A binder at this site must cover hydrophobic side chains on a largely helical surface while accommodating the charged and polar groups among them. The target is a DUF5133 domain-containing protein from Streptomyces, possibly one domain of it, and the binder is a 124-residue nanobody. All structures and binding outcomes here are computed predictions, not laboratory measurements.

Target sequence: MLSPHWYVVHELLSLLRSRERRAARSPLDSGARQARDDAAYTLCVLMGERSVAAAVEAAERHLARCRRAAPPGVATAPHRTR

Starting nanobody: EVQLLESGGGEVQPGGSLRLSCAASGFTIDSYAVSWYRQAPGKQREWVSIIGNDGGTYYAESVKGRFTISRDNAKNTLYLQMSSLRAEDTAVYYCARLNVGPRVRSLENLFGYWGQGTLVTVKP

Numbering runs sequentially along each chain, not by an antibody scheme. Residues belong to the binder unless assigned to the target. Each trial is compared with the current lead, initially the starting nanobody.

## Trial 1

Does changing Asn99 to Gln and Leu107 to Arg compromise recognition of the target?

Prediction: No, recognition improves, and both CDR3 changes are carried forward. Arg107 keeps leucine's contacts with target Pro4 and Leu46, loses target Leu2, and adds a hydrogen bond to the target's Leu46 backbone. Position 99 only grazes target Thr42 either way. The new bond may contribute, but neither change is tested alone.

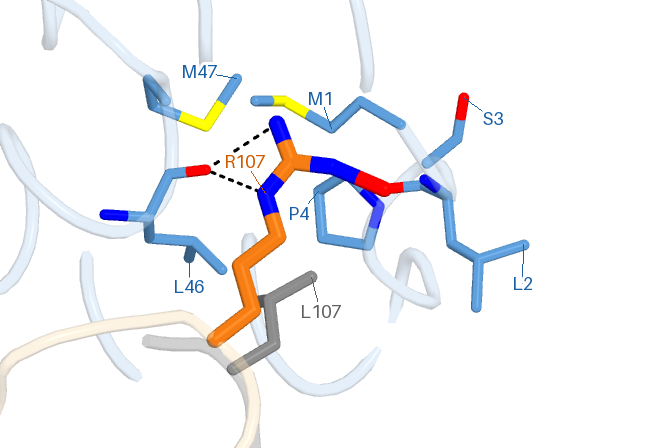
Leu107 to Arg, with the old side chain gray, the new one orange, and target residues including Leu2, Pro4 and Leu46 blue. Here and below, any dashes link polar atoms that lie close in one sampled model; a bond that most other predictions lack is treated as absent in the text.

## Trial 2

At a best estimate, does Arg107 to Ile strengthen, weaken or preserve binding?

Prediction: Weakens, by this estimate. Isoleucine still rests against target Pro4 and Leu46, but its side chain cannot hydrogen-bond to the latter's backbone, which may matter in this lead.

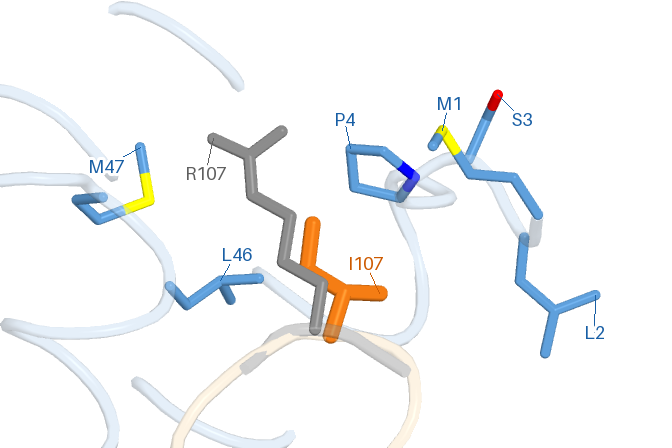
Arg107 to Ile beside target Pro4 and Leu46.

## Trial 3

Does Ala33 to Tyr help or hurt?

Prediction: Hurts, badly. Ala33 in CDR1 sits against target Glu11, and with tyrosine the nanobody cannot be reliably placed. The ring probably needs more room than is available.

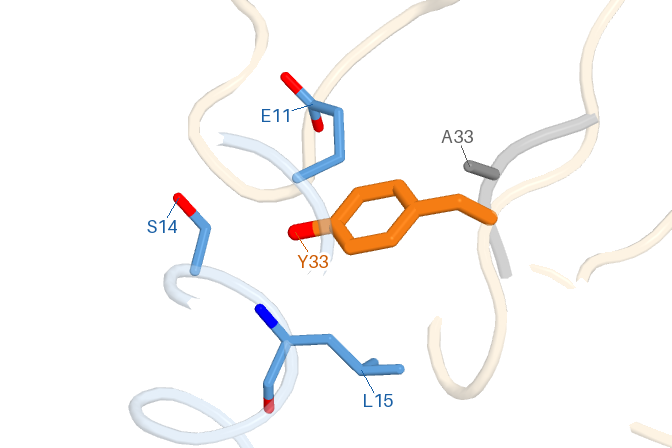
Ala33 to Tyr near target Glu11, Ser14 and Leu15.

## Trial 4

Is Asn53 to Tyr expected to be affinity-enhancing or affinity-reducing?

Prediction: Expected to be neither, so the current lead stays. This CDR2 position keeps its backbone hydrogen bond to target Glu11 and its contact with target Leu15. Tyrosine adds hydrogen bonds to target Ser14 and reaches target Ser18, but the binder moves and Arg107 leaves target Pro4, perhaps offsetting the gains.

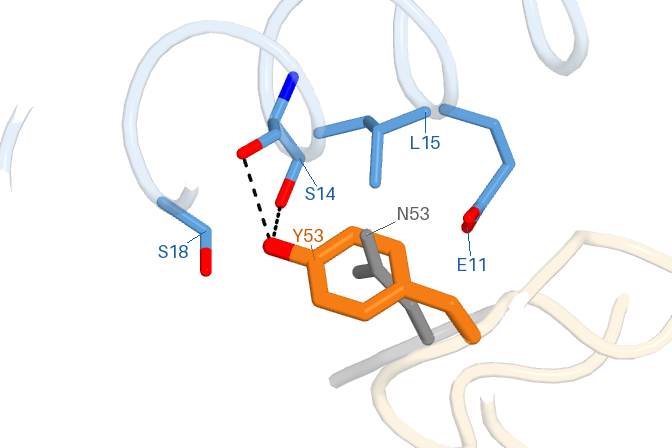
Asn53 to Tyr beside target Glu11, Ser14, Leu15 and Ser18.

## Trial 5

Is binding worse or better with Ala33 to Arg and Asp54 to Leu?

Prediction: Far worse, with no dependable model of the complex. Replacing Asp54 in CDR2 removes a negative charge near target Glu11, and arginine could in principle pair with that glutamate. Crowding at position 33 may outweigh both attractions, although Leu54 could share the blame.

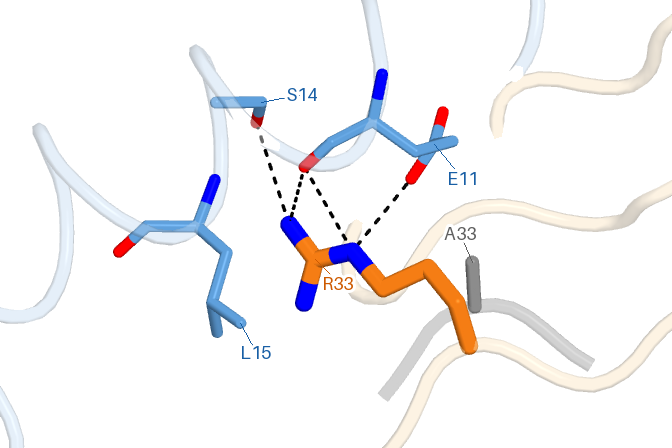
Ala33 to Arg near target Glu11, Ser14 and Leu15.

## Trial 6

Does changing Tyr58 to Arg and Arg105 to His compromise recognition?

Prediction: No, recognition is essentially unaffected, and neither change is kept. In CDR2, Arg58 preserves tyrosine's contact with target Trp6 and hydrogen bond to target His10, while giving up target Tyr7. Position 105 in CDR3 remains peripheral, near target Val45.

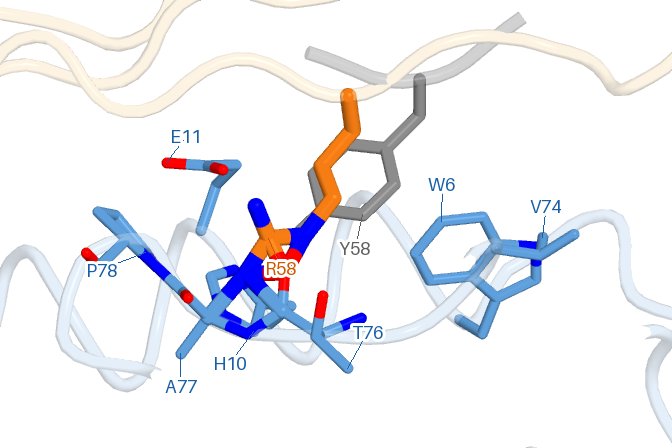
Tyr58 to Arg beside target Trp6, His10 and Glu11.

## Trial 7

Would you estimate that Ser31 to Leu with Val104 to His strengthens, weakens or preserves binding?

Prediction: Weakens, by this estimate. Val104 in CDR3 lies against target Thr42 and Val45, and its backbone hydrogen-bonds to target Tyr41. Histidine holds no lasting contact, and the binder moves. Position 31 in CDR1 only brushes target Leu15 and Arg19 either way, so His104 is the likelier cause.

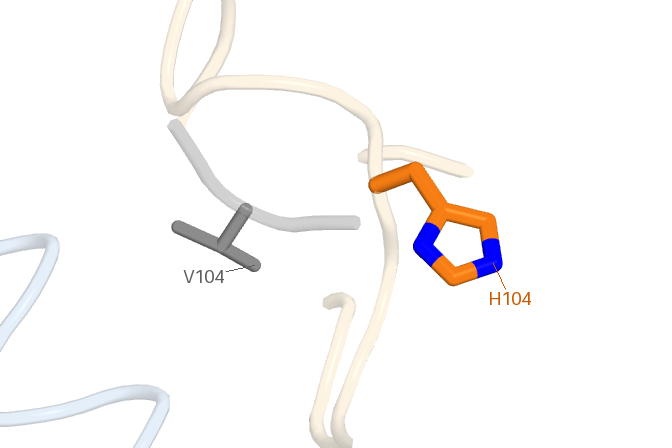
Val104 to His, with the old binder overlaid on the new placement and no target residue near enough to draw.

## Trial 8

Does Asn53 to Arg help or hurt?

Prediction: Helps, and Arg53 joins the current lead. It retains the contacts with target Glu11 and Leu15 and hydrogen-bonds to the side chain and backbone of target Ser14. As the binder resettles, Phe111 meets target Val8. Tyrosine made similar bonds without benefit, so positive charge near the glutamate may be the difference.

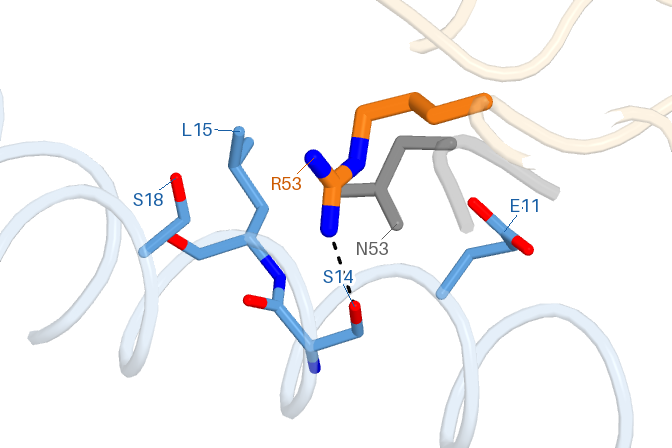
Asn53 to Arg beside target Glu11, Ser14 and Leu15.

## Trial 9

Is Ala33 to Gly with Gly55 to Gln expected to enhance or reduce affinity?

Prediction: Expected to reduce it. Without alanine's methyl group, position 33 hardly reaches target Glu11. Position 55 in CDR2 loses only a faint contact with target Arg82. Lost packing at position 33 is a plausible cause, though it is not isolated.

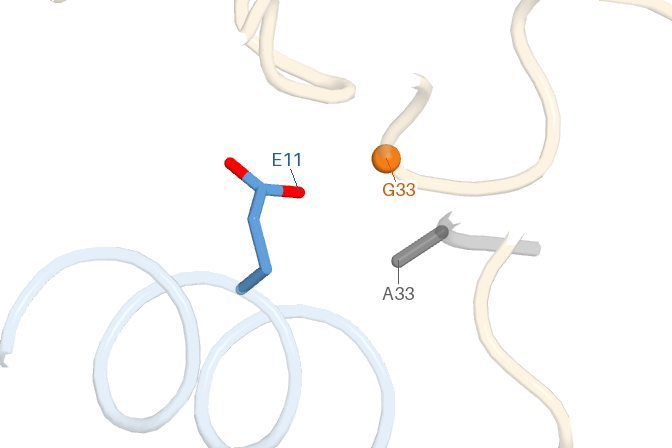
Ala33 to Gly beside target Glu11.

## Trial 10

Is binding worse or better with Gly52 to Leu and Tyr58 to Gly?

Prediction: Better, and both CDR2 changes are kept. Leu52 nestles against target Tyr7, His10 and Glu11, where glycine offered little. Gly58 surrenders tyrosine's packing against target Trp6, Tyr7 and His79, along with its hydrogen bonds. The binder repositions, Ala33 gains a backbone hydrogen bond to target Glu11, and Asp54 no longer sits close to that like charge. Moving bulk along the loop may allow a better fit.

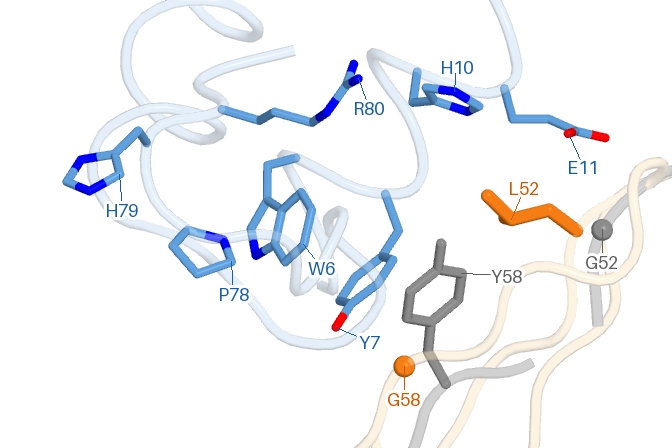
Gly52 to Leu and Tyr58 to Gly near target Trp6, Tyr7, His10 and Glu11.

## Trial 11

Does Leu98 to Tyr compromise recognition?

Prediction: No, recognition is about the same, and Leu98 stays. Tyrosine at this CDR3 position keeps contact with target Leu12, adds target Leu15 and hydrogen-bonds to target Glu11. However, that glutamate loses its contact with Leu52 and the salt bridge it makes with Arg53 in the current lead, suggesting an even trade.

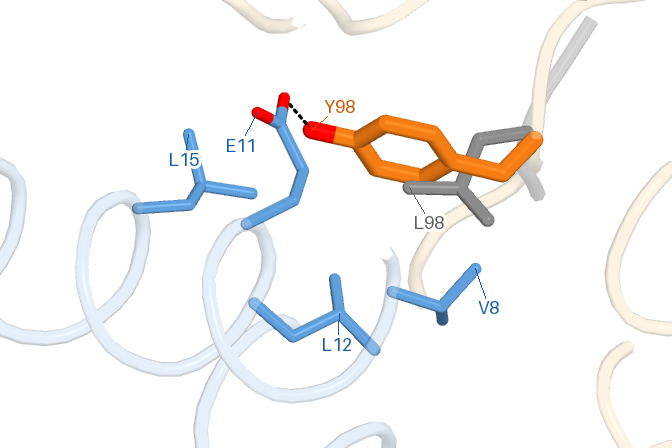
Leu98 to Tyr among target Val8, Glu11, Leu12 and Leu15.

## Trial 12

At a best estimate, does Gly58 to Met with Val100 to Asn strengthen, weaken or preserve binding?

Prediction: Weakens it greatly, leaving no trustworthy bound arrangement. Val100 in CDR3 fits against target Leu15, Asp38 and Ala39. A polar amide may suit that partly hydrophobic spot poorly, but its effect cannot be separated from that of Met58.

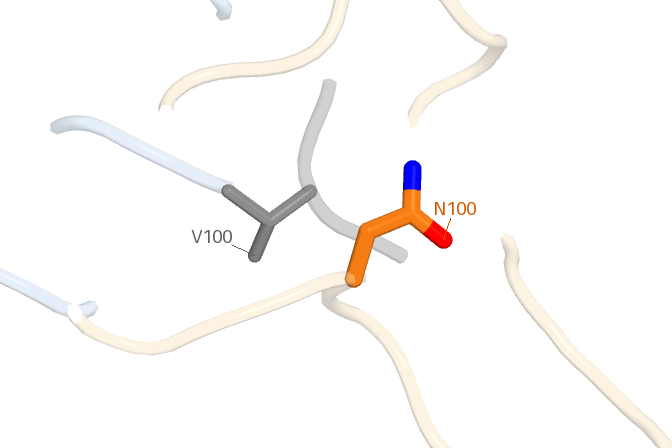
Val100 to Asn, with the old binder overlaid on the new placement and no target residue within drawing range.

## Trial 13

Does changing both Arg53 and Arg107 to Ser help or hurt?

Prediction: Neither, and the arginines stay. Ser53 hydrogen-bonds to target Glu11 but loses the salt bridge and the contacts with target Ser14 and Leu15. Ser107 only skims target Leu46, where arginine made firm contact. The contacts do not explain why these losses cost so little.

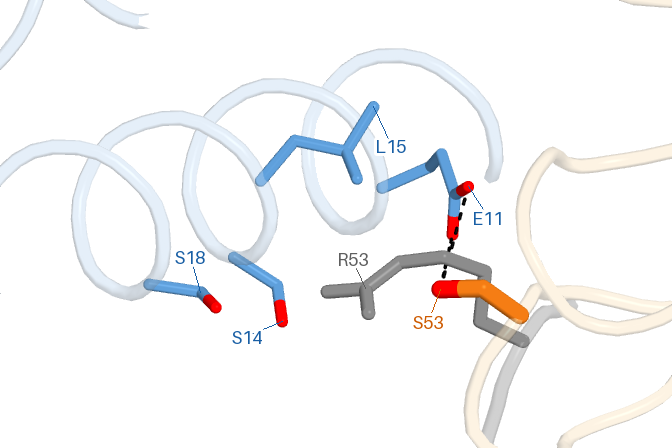
Arg53 to Ser beside target Glu11, Ser14 and Leu15.

## Trial 14

Is Ile50 to Val with Leu110 to Thr expected to be affinity-enhancing or affinity-reducing?

Prediction: Expected to be strongly reducing, with the binder's placement left uncertain. Ile50 in CDR2 leans on target Tyr7, while Leu110 in CDR3 lies at the edge of target Val8, Leu12, Thr42 and Leu46. Both changes trim hydrophobic bulk, which may support the loops as well as the interface.

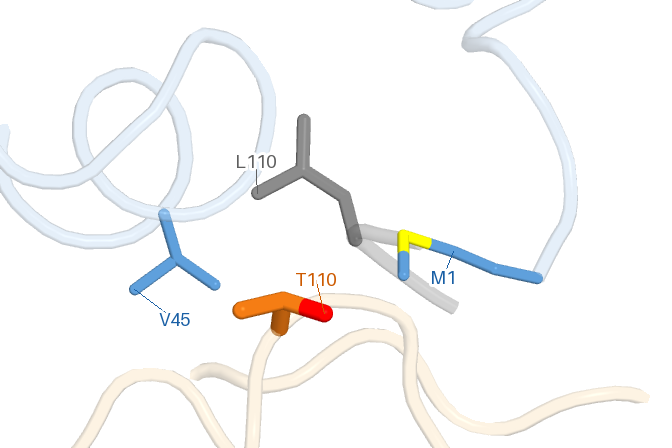
Leu110 to Thr near target Met1 and Val45, with the old binder overlaid on the new placement.

## Trial 15

Is binding worse or better with Asp54 to Leu and Val100 to Arg?

Prediction: Far worse. The nanobody adopts a different orientation, taking position 54 from the fringe of target His10 to target Gln34 and Asp38. Arg100 loses valine's contacts with target Leu15, Asp38 and Ala39 and merely grazes target Tyr41. A long, charged side chain may not fit there, though either change could be responsible.

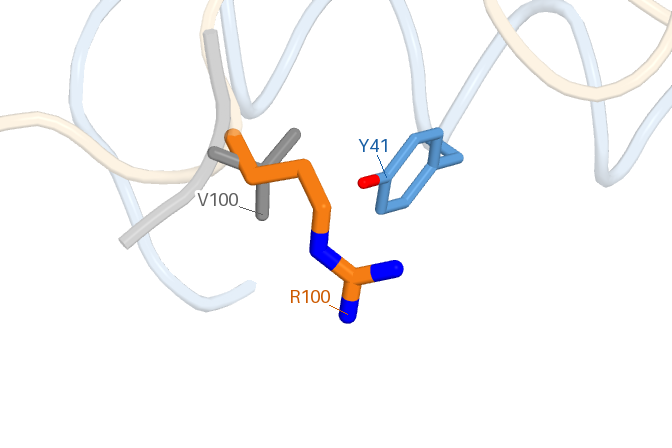
Val100 to Arg near target Tyr41, with the old binder overlaid on the new placement.

## Trial 16

Does changing Tyr32 to Thr and Gly58 to Tyr compromise recognition?

Prediction: Yes, recognition is compromised. Shortening position 32 in CDR1 removes its hydrogen bond to target Arg19. Tyr58 regains packing with target Trp6 and Tyr7, but the binder moves and Arg53 loses its bond to the target's Ser14 backbone. The restored ring apparently fails to compensate, and may itself disturb the fit.

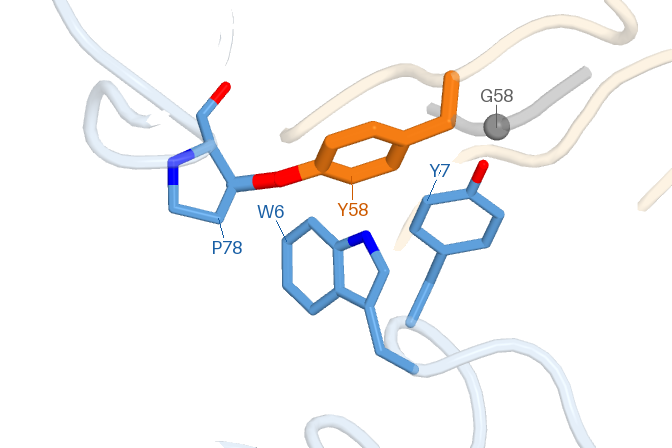
Gly58 to Tyr beside target Trp6, Tyr7 and Pro78.

## Trial 17

Would you estimate that Thr57 to Val with Gly101 to Tyr strengthens, weakens or preserves binding?

Prediction: Weakens it sharply. The backbone of Gly101 in CDR3 hydrogen-bonds to target Thr42, whereas tyrosine meets target Asp38 instead. The displaced binder also loses the bonds from Tyr32 to target Arg19 and from Ala33 to target Glu11. Position 57 in CDR2 is marginal before and after, so suspicion falls on Tyr101.

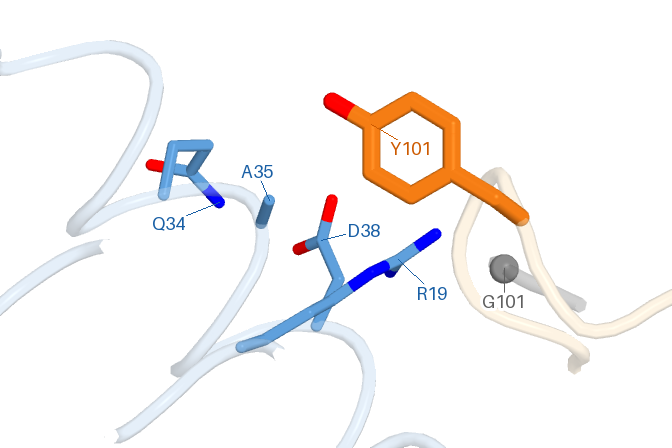
Gly101 to Tyr near target Arg19, Gln34 and Asp38, with the old binder overlaid on the new placement.

## Trial 18

Does Gly101 to Phe help or hurt?

Prediction: Hurts, severely. The backbone bond to target Thr42 disappears, the ring settles against target Arg19, and Val100 pulls away from target Asp38 and Ala39. This change acts alone, suggesting that glycine lets the loop approach the helix in a way an aromatic residue cannot.

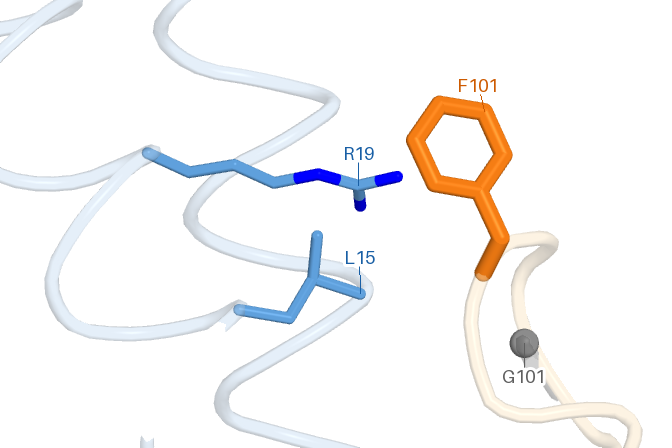
Gly101 to Phe near target Leu15 and Arg19, with the old binder overlaid on the new placement.

## What the predictions favor

The best design is the lead from trial 10, carrying Gly52 to Leu, Asn53 to Arg, Tyr58 to Gly, Asn99 to Gln and Leu107 to Arg. It is predicted to bind far better than the start, with a confidently modelled interface.

Final nanobody: EVQLLESGGGEVQPGGSLRLSCAASGFTIDSYAVSWYRQAPGKQREWVSIILRDGGTGYAESVKGRFTISRDNAKNTLYLQMSSLRAEDTAVYYCARLQVGPRVRSRENLFGYWGQGTLVTVKP

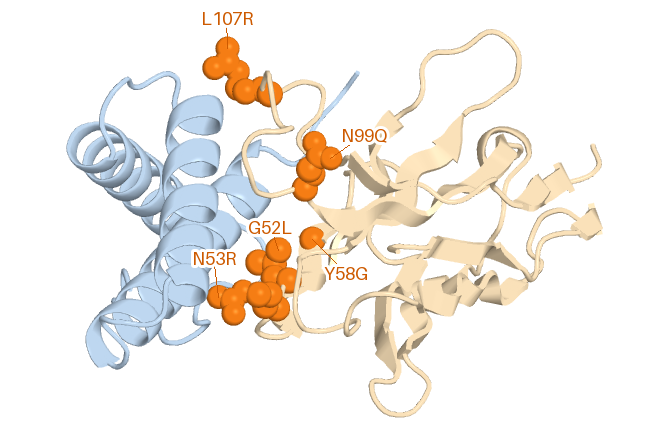
The whole final complex, with the target pale blue, the binder pale orange and side chains that differ from the start as orange spheres.

Along the target helix bearing Tyr7, Glu11 and Leu15, the predictions favor a small Ala33, hydrophobic Trp47, Ile50 and Leu52, and hydrogen bonding from Tyr32 and position 53. Leu52 is favored in combination with Gly58, and position 98 accepts leucine or tyrosine. Arginine outperforms asparagine at 53 and isoleucine at 107, yet serine at both does about as well, so neither arginine appears essential.

Against the target helix running through Asp38, Thr42 and Leu46, they favor compact, nonpolar Val100 and Val104, with glycine at 101.

The clearest things to avoid are bulky residues at 33 and 101. Paired changes also argue, less directly, against polar replacements at 100 or 104, glycine at 33, and trimming Ile50 and Leu110 together. Extra contacts alone do not ensure better predicted binding, particularly when they displace existing ones.